# Side-chain changes in a nanobody against a DUF2513 protein

The target is a bacterial DUF2513 domain-containing protein, and the sequence used here may cover just one of its domains. The site consists of strands and neighbouring loops, where aliphatic side chains lie among glutamines and aspartates. The binder is a nanobody of 123 residues, numbered sequentially along its chain rather than by an antibody scheme. Every structure and outcome here is computed, and none comes from a binding experiment.

Target sequence: MKRDMNLIRHLLAYVEEQPAGSIVQQVTVPDGTDGPTVGEHIDLMIERRLIEGDVVDVNAPAFVIQRLTWEGHDFLQAVQNDTVWQKILGKAKDLGGSMTLEIAKELGKKYLMEIAGV

Starting nanobody: QVQLVESGGGLVQAGGSLRLSCAASESISNILLMGWFRQAPGPEREFVATIIMSKDKTYYRNSVKGRFTISRDNAKNTVYLQMNNMKPEDTAVYYCAAAAKGDLLLGFPSGYWGQGTQVTVSS

This is the structural model for those sequences.
């Protein structure tokens, strides 16, 4: 299974939008995204400390997400701007279709600075 | 099919304690998640606490953390919510909820729900 950076960004944004004190056990997903793919991405996002929670069943999926971590918020801030995100995706396509979270975050910072005129 | 029956609700003074019980119609070892939600006047049930049955790992709404404890007794097929240092804002109908394997549209709206038990905290 390939990491889907659009899905990761979507899931981080979805969790951020939930009311304070919520627990996330259901998410919206882009069309054509299957349950096991969602479950595996949530598991990866927990492993990388972007979110705080647990995956109970990858295939269902069944999970609990309590909140974004500081790292999850920082990543989302770097990539949530749509113009910036399209530039990141364009760069990923040039590099063979994928990149690391660290590179995506650094590109996000770079492209935000370019838009701000610095 | 899992049936859930809450008990232990009632009236309590601010600063007091109550213990809610949720008895399940079948072994809770087949249940992936159990939790407590509450509804004050308004349209939405608010998350209170959940337990991951395979790990005994618990999650709490921040406003109840340190005051409320979710626990289980597999021998009695029962999950508990111990509520200490209660405040008027804890006043609500409390619902037990469960998600079982094979019933997975999670977020507890698609799971099993009890009928609710009223908890009232007087100031």
């Amino acid at each position: 299974m390939k990491r889907d950076m659009n899905l990761i960004r979507h899931l981080l944004a979805y969790v951020e939008e939930q009311p304070a004190g919520s627990i996330v056990q259901q998410v919206t997903v882009p069309d054509g995204t299957d349950g096991p793919t969602v479950g595996e991405h949530i598991d990866l996002m927990i492993e990388r400390r972007l979110i705080e929670g647990d995956v109970v069943d990858v295939n269902a999926p069944a999970f609990v997400i309590q909140r974004l971590t500081w790292e999850g918020h920082d990543f989302l801030q770097a990539v949530q701007n749509d113009t910036v995100w399209q530039k990141i995706l364009g760069k990923a396509k040039d590099l063979g279709g994928s990149m690391t979270l660290e590179i995506a975050k650094e590109l996000g910072k770079k492209y935000l600075m370019e838009i701000a005129g610095v | 099919q899992v049936q859930l029956v809450e008990s232990g609700g009632g009236l309590v003074q601010a600063g007091g304690s109550l213990r809610l019980s949720c008895a399940a119609s079948e072994s809770i070892s087949n249940i992936l998640l159990m939790g407590w939600f509450r509804q004050a006047p308004g349209p939405e049930r608010e998350f209170v606490a959940t337990i991951i049955m395979s790990k005994d790992k618990t999650y709490y709404r921040n406003s109840v953390k340190g005051r409320f404890t979710i626990s289980r007794d597999n021998a009695k097929n029962t999950v508990y919510l111990q509520m200490n240092n209660m405040k008027p804002e804890d006043t609500a109908v409390y619902y037990c909820a469960a998600a079982a394997k094979g019933d997975l549209l999670l977020g507890f709206p698609s799971g099993y729900w009890g009928q609710g038990t009223q908890v009232t905290v007087s100031s």

At the start, the binder's CDR1 leucines, Leu32 and Leu33, rest on target Val56. In CDR2, Ile52 and Tyr59 meet target Val64, while Lys55 and Lys57 form salt bridges with target Asp54. CDR3 reaches target Gln25 and Ala60. Each variant is built on, and compared with, the best design so far, called the template.

## Y59F and L105V

With Y59F in CDR2 and L105V in CDR3, predicted binding is improved. Binder Phe59 gives up the tyrosine's hydrogen bond to target Asp54 but keeps its packing against Ile23, Gly53, Val64 and Gln66, a largely nonpolar surface that suits a plain ring. Binder Val105 only grazes the target, as the leucine did. Elsewhere, binder Phe37 meets target Ile23 and binder Lys101 pairs with target Asp57. Neither change can be credited alone, and both enter the template.

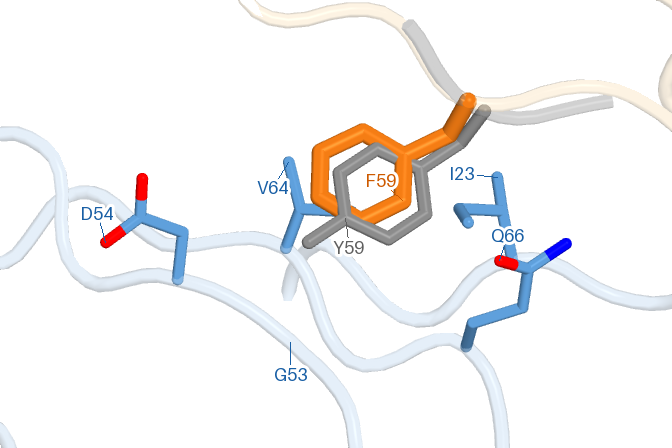
Y59F beside target Ile23, Gly53, Asp54, Val64 and Gln66, with the old side chain gray, the new one orange and target residues blue. In every panel, a dashed line is a polar contact in that particular model; some don't hold up in repeat predictions, and the text doesn't count them.

## F59H and L106D

The combination of F59H and L106D in CDR3 is predicted to be strongly deleterious. Binder His59 hydrogen-bonds to target Asp54 and Gln66 but no longer packs against Gly53 or Gln66. Binder Asp106 loses the leucine's contact with target Val29. The new hydrogen bonds probably cannot repay the nonpolar contact lost at the two positions.

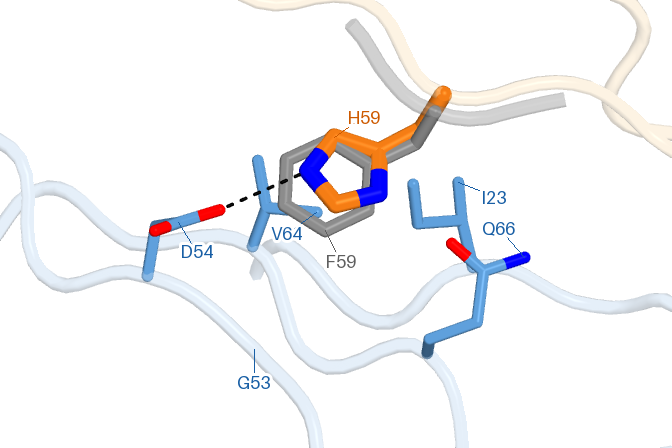
F59H among target Ile23, Gly53, Asp54, Val64 and Gln66.

## S54F

S54F, in CDR2, reduces predicted binding. The phenylalanine settles against target Val56, which the serine only brushed. However, binder Leu33 loses target Gln25 and Val64, and binder Phe37 loses Ile23. The ring may gain its own contact by unseating its neighbours.

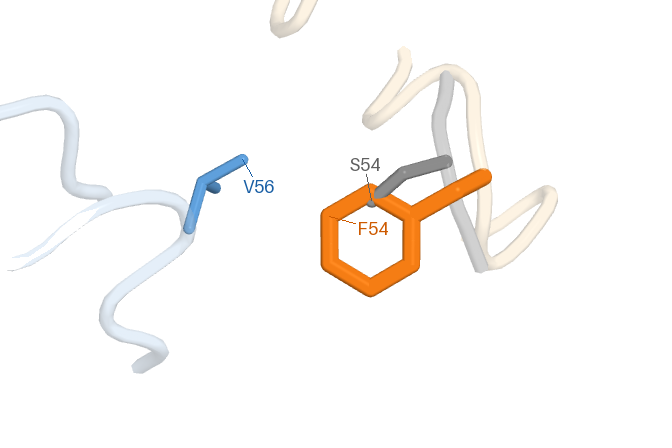
S54F next to target Val56.

## T50N and V105M

Predicted binding is essentially unchanged by T50N in CDR2 together with V105M. Binder Asn50 preserves the threonine's hydrogen bond to target Gln25, though not its packing on Val64, and Met105 remains at the fringe of the interface. The retained bond may explain the tolerance. The template keeps Thr50 and Val105.

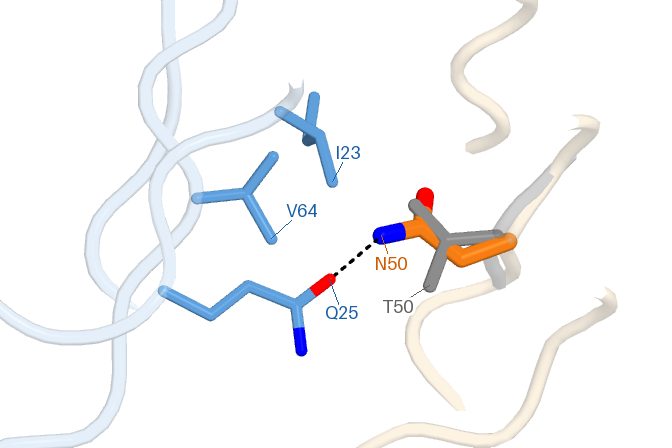
T50N with target Ile23, Gln25 and Val64.

## I52Y and L106F

When I52Y is paired with L106F, predicted binding is sharply reduced. The complex cannot be modelled reliably, so the new contacts are unknown. In the template, binder Ile52 lies against target Asp54 and Val56, and Leu106 against Val29. An aromatic ring may be too bulky for one or both places.

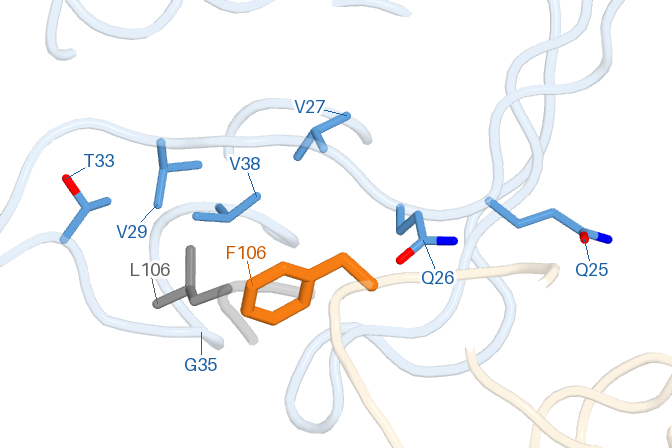
L106F laid onto the template's pose, near target Gln25, Gln26, Val27, Val29 and Val38.

## L32Q, S54G, K57N and V105W

Together, L32Q, S54G, K57N and V105W are predicted to be deleterious. Binder Gln32 keeps target Val56 but loses Ala62, and Gly54 has no lasting contact. Binder Asn57 replaces a salt bridge to target Asp54 with a hydrogen bond, while Trp105 merely skims the surface despite its size. Lost packing is a plausible cause, but no single change can be blamed.

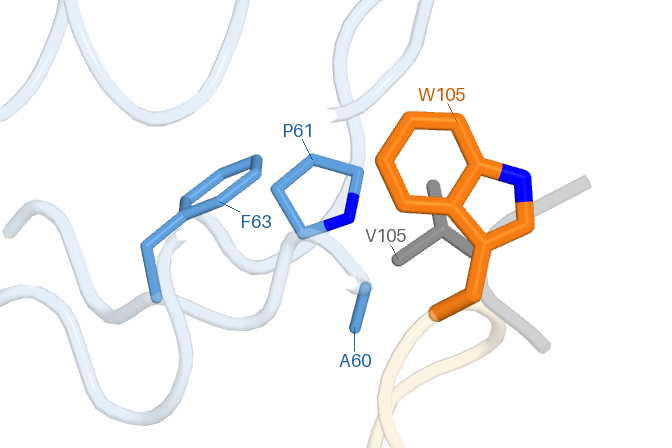
V105W near target Ala60, Pro61 and Phe63, with the old binder laid onto the new pose.

## L32W and I52M

L32W with I52M gives reduced predicted binding. Binder Trp32 adds target Asp57 to the leucine's contacts, and Met52 leaves Val56 for Phe63 and Val64. Meanwhile, binder Leu33 shifts from target Gln25 and Val64 to Ala62. These longer side chains seem to rearrange the packing without making it fit better.

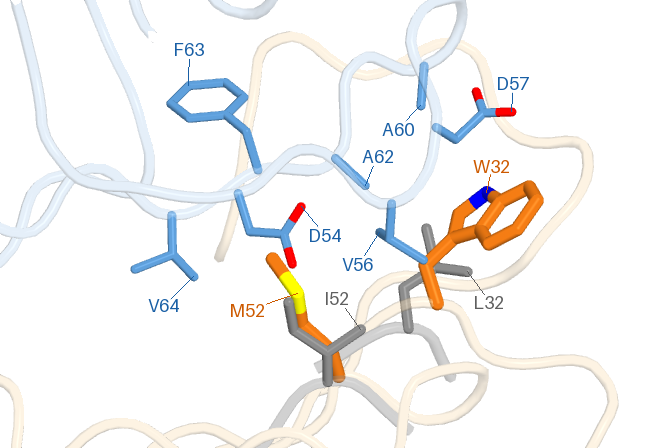
L32W and I52M against target Asp54, Val56, Asp57, Ala62, Phe63 and Val64.

## P109A

The CDR3 change P109A is predicted to be deleterious. The proline scarcely touches target Gln26, and the alanine makes no stable contact, so direct contacts explain little. Binder Leu32, Leu33 and Phe37 each lose some packing, which suggests an indirect effect on how the nanobody sits.

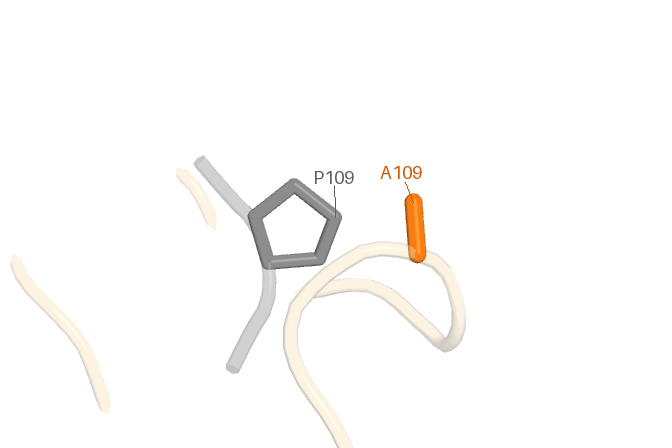
P109A with the old binder laid onto the new pose and no target residue close enough to draw.

## L33N and K101H

L33N and K101H together greatly reduce predicted binding, and no dependable model of the complex emerges. In the template, binder Leu33 packs against target Gln25, Val56 and Val64, and Lys101 in CDR3 pairs with Asp57. Asparagine is a poor partner for valines, and histidine is shorter than lysine and mostly uncharged, so either change could be responsible.

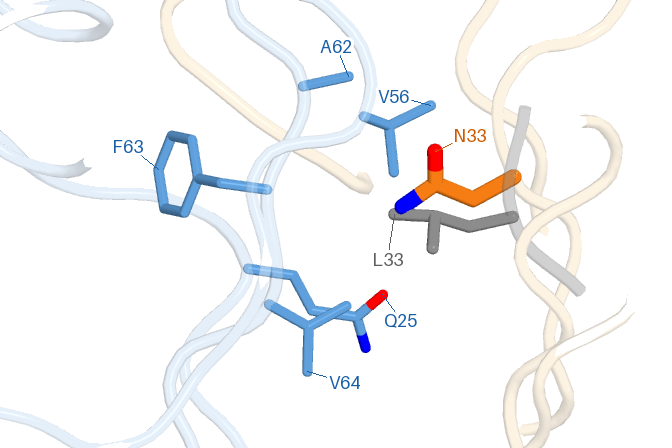
L33N among target Gln25, Val56, Ala62, Phe63 and Val64.

## F59R and L106M

A variant carrying F59R and L106M shows a large reduction in predicted binding. Its placement on the target is too uncertain to give contacts. Arginine would bring a charge to the patch around target Ile23 and Val64, and methionine would put a more flexible chain beside Val29. Either might disturb the fit.

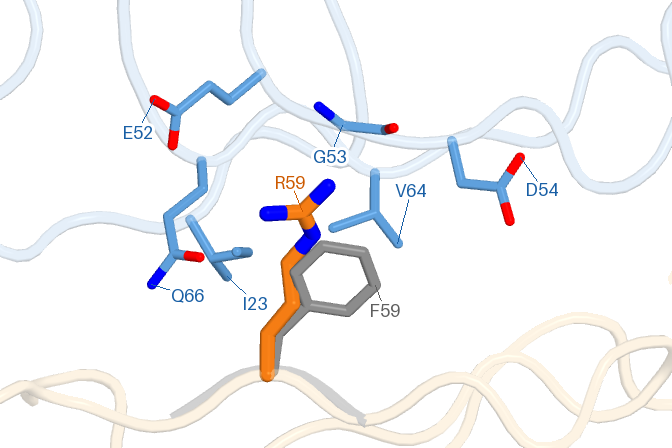
F59R laid onto the template's pose, near target Ile23, Glu52, Asp54, Val64 and Gln66.

## F59M

On its own, F59M is predicted to be strongly deleterious. Binder Met59 retains target Gly53 and Val64 but loses Ile23 and Gln66, and binder Leu32 comes away from Val56 and Ala62. Since methionine is also hydrophobic, the position appears to need the breadth and rigidity of a ring as well.

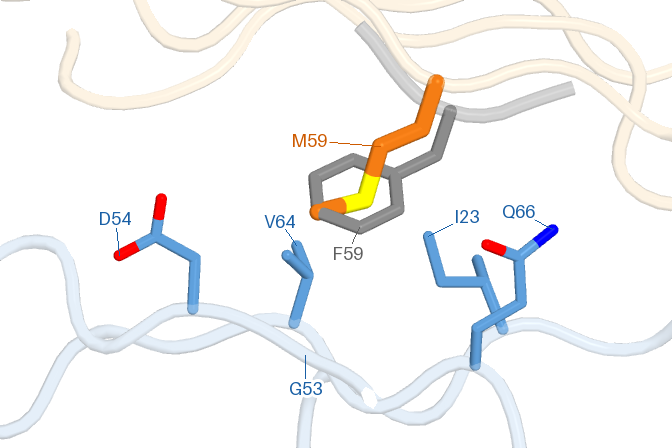
F59M with target Ile23, Gly53, Asp54, Val64 and Gln66.

## L33I and F59Y

Predicted binding is reduced when L33I accompanies F59Y. Binder Ile33 keeps target Val56 but exchanges Gln25 and Val64 for Ala62. The restored Tyr59 loses Gly53 and does not recover its original hydrogen bond to Asp54. The result is consistent with a preference for phenylalanine, although the different branching at binder position 33 could also account for it.

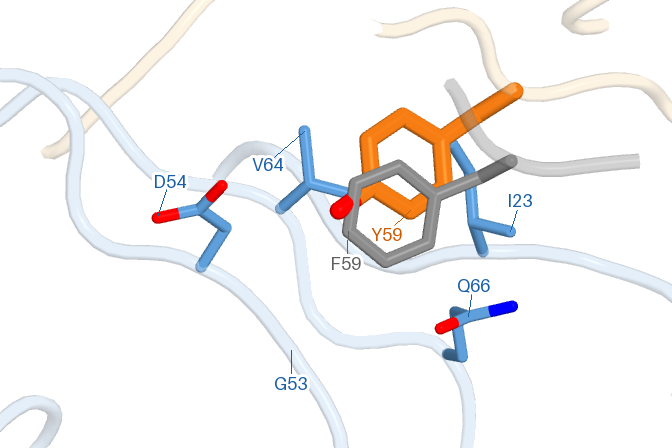
F59Y beside target Ile23, Gly53, Asp54, Val64 and Gln66.

## L104V, F108I, P109L and S110E

The CDR3 changes L104V, F108I, P109L and S110E are jointly predicted to be beneficial. The nanobody shifts on the target, and a stretch that made little contact now engages it. Binder Ile108 packs against target Gln25 and forms a hydrogen bond with it, backbone to backbone. Binder Ile108, Leu109 and Glu110 all make backbone hydrogen bonds to target Gln26. Leu109 and Glu110 also pack against that glutamine, and Glu110 adds a side-chain hydrogen bond. Binder Val104 sits lightly near target Gly35, Pro36, Asn59 and Ala60.

Glutamine's amide can both donate and accept hydrogen bonds, making it a good anchor for a loop. Removing proline also frees a backbone NH, but P109A did that too, so this is evidently insufficient alone. The gain belongs to the set, and all four changes enter the template.

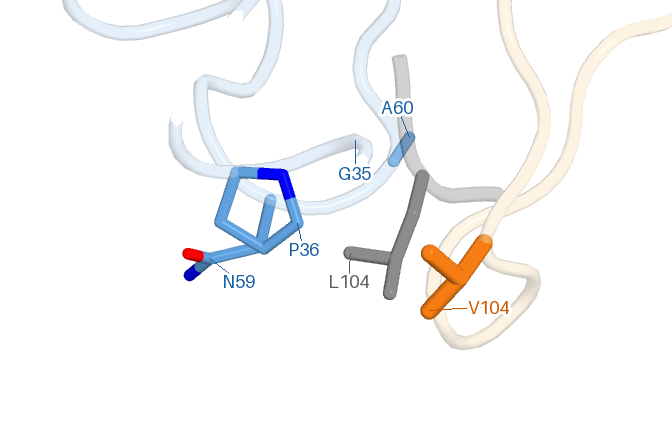
L104V near target Gly35, Pro36, Asn59 and Ala60, with the old binder laid onto the new pose.

## L32I, D103L, L106Q and I108Y

With L32I, D103L, L106Q and I108Y, predicted binding is greatly reduced, and the nanobody moves again. In the template, binder Leu106 packs against target Val29 and Val38 while its backbone bonds to Gln26 and Val27. Gln106 keeps none of this, and Tyr108 loses the isoleucine's hydrogen bonds and its hold on target Gln25. Binder Ile32 drops target Asp57, and position 103 stays peripheral. The release of CDR3 is the likeliest cause.

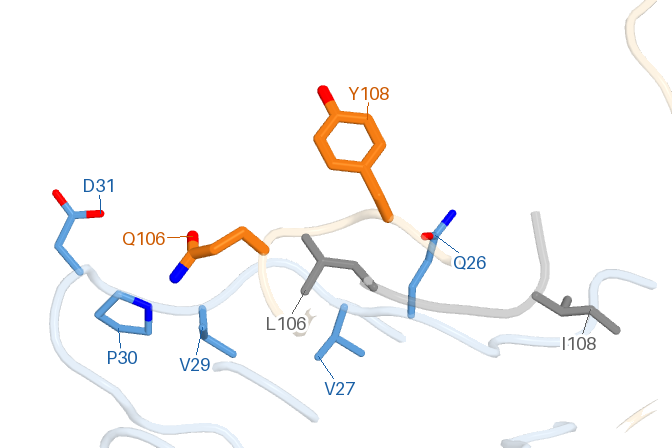
L106Q and I108Y near target Gln26, Val27 and Val29, with the old binder laid onto the new pose.

## K57V and D103S

K57V combined with D103S is predicted to be roughly neutral. Binder Val57 forfeits the salt bridge to target Asp54, and Ser103 loses faint contact with Asn59 and Ala60. The bridge seems to contribute little, perhaps because water competes for both charges. Neither change is carried forward.

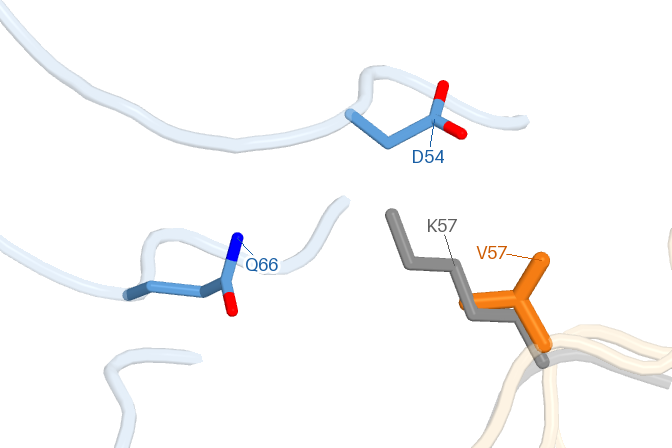
K57V near target Asp54 and Gln66.

## I52V

I52V alone markedly reduces predicted binding. Binder Ile52 spans target Asp54, Val56 and Val64, whereas valine, one carbon smaller, reaches only Val56. Binder Lys57 also loses its salt bridge, but the previous variant tolerated that loss, so the missing packing is the more probable explanation.

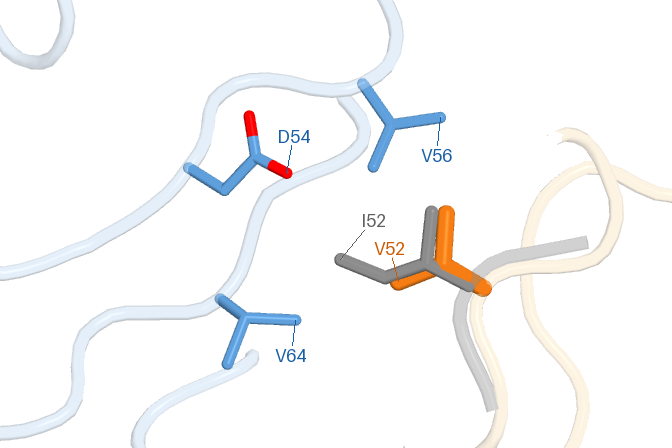
I52V against target Asp54, Val56 and Val64.

## G107Y

In CDR3, G107Y is predicted to be highly deleterious. The tyrosine gains contact with target Val29, but the glycine's backbone hydrogen bond to Gln26 disappears. So do backbone bonds from binder Leu106 and Glu110 to target Gln26, and from Ile108 to Gln25. Glycine's small size and conformational freedom probably let this whole stretch lie close to the target.

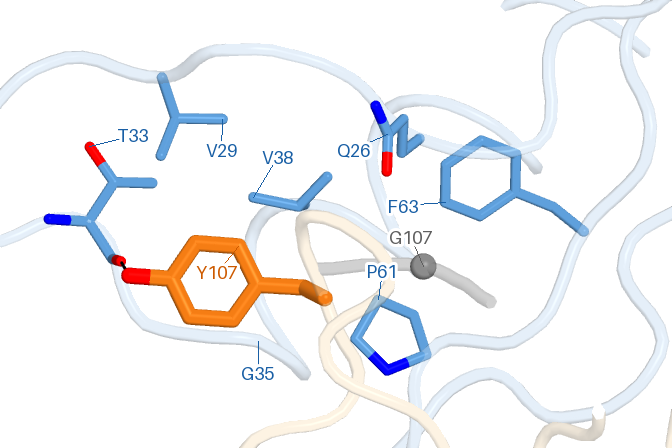
G107Y near target Gln26, Val29, Val38, Pro61 and Phe63.

## A99L

Predicted binding is improved by A99L, near the base of CDR3. The leucine packs against target Ala62, which the alanine hardly reached, and binder Leu106 gains contact with target Val27. Binder Leu33 loses target Val56 and Gly107 loses its hydrogen bond to Gln26, but filling a nonpolar gap appears to outweigh both. The change joins the template.

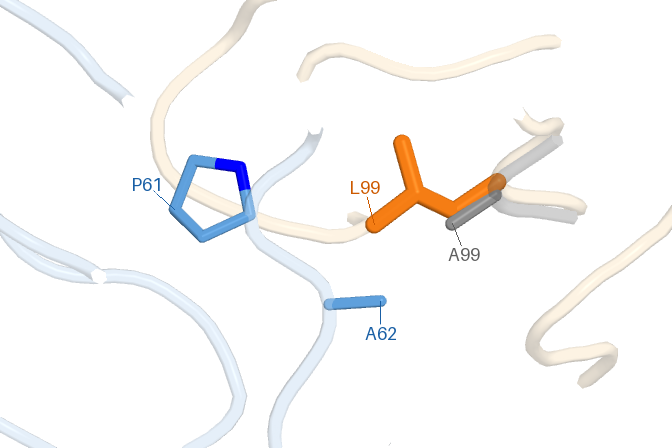
A99L beside target Pro61 and Ala62.

## The resulting design

The best design carries Y59F, A99L, L104V, L105V, F108I, P109L and S110E. Its predicted binding is greatly improved over the starting nanobody, and its interface is modelled with confidence.

Final nanobody: QVQLVESGGGLVQAGGSLRLSCAASESISNILLMGWFRQAPGPEREFVATIIMSKDKTFYRNSVKGRFTISRDNAKNTVYLQMNNMKPEDTAVYYCAALAKGDVVLGILEGYWGQGTQVTVSS

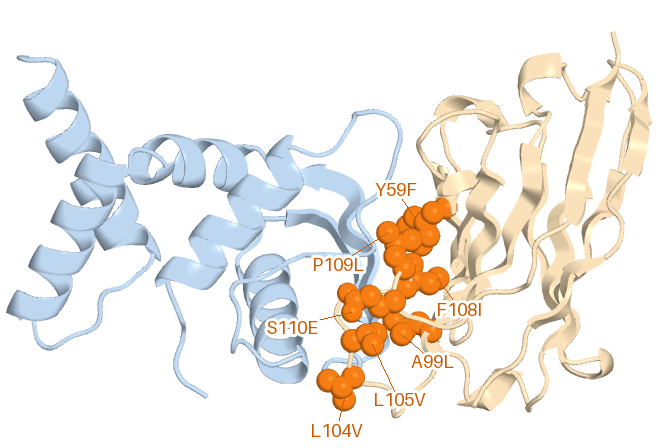
The final complex, with the target pale blue, the binder pale orange and side chains that differ from the start as orange spheres.

## What the target asks of a binder

On the target's strands, the predictions favor closely fitted nonpolar side chains: phenylalanine at binder position 59 over Ile23, Val64 and Gln66, isoleucine at 52 against Asp54 and Val56, and leucine at 99 against Ala62. Leucines at binder positions 32 and 33 also appear worth keeping, although they were only replaced alongside other changes.

Along target Gln25 to Val27, the predictions favor a CDR3 that lies close enough for backbone hydrogen bonding. Binder Gly107 seems to allow this, with Ile108, Leu109 and Glu110 gathered around the two glutamines and Leu106 covering Val27, Val29 and Val38. Every variant that replaced Leu106 fared much worse, though each carried other changes.

The predictions argue against a flexible or polar substitute for the ring at binder position 59, a shorter chain at 52, and aromatic bulk at 54 or 107. They are more permissive at 57, 103 and 105, and at 50, where asparagine preserves the hydrogen bond to target Gln25. Overall, they favor changes that add contact while keeping the nonpolar core and the CDR3 backbone in place.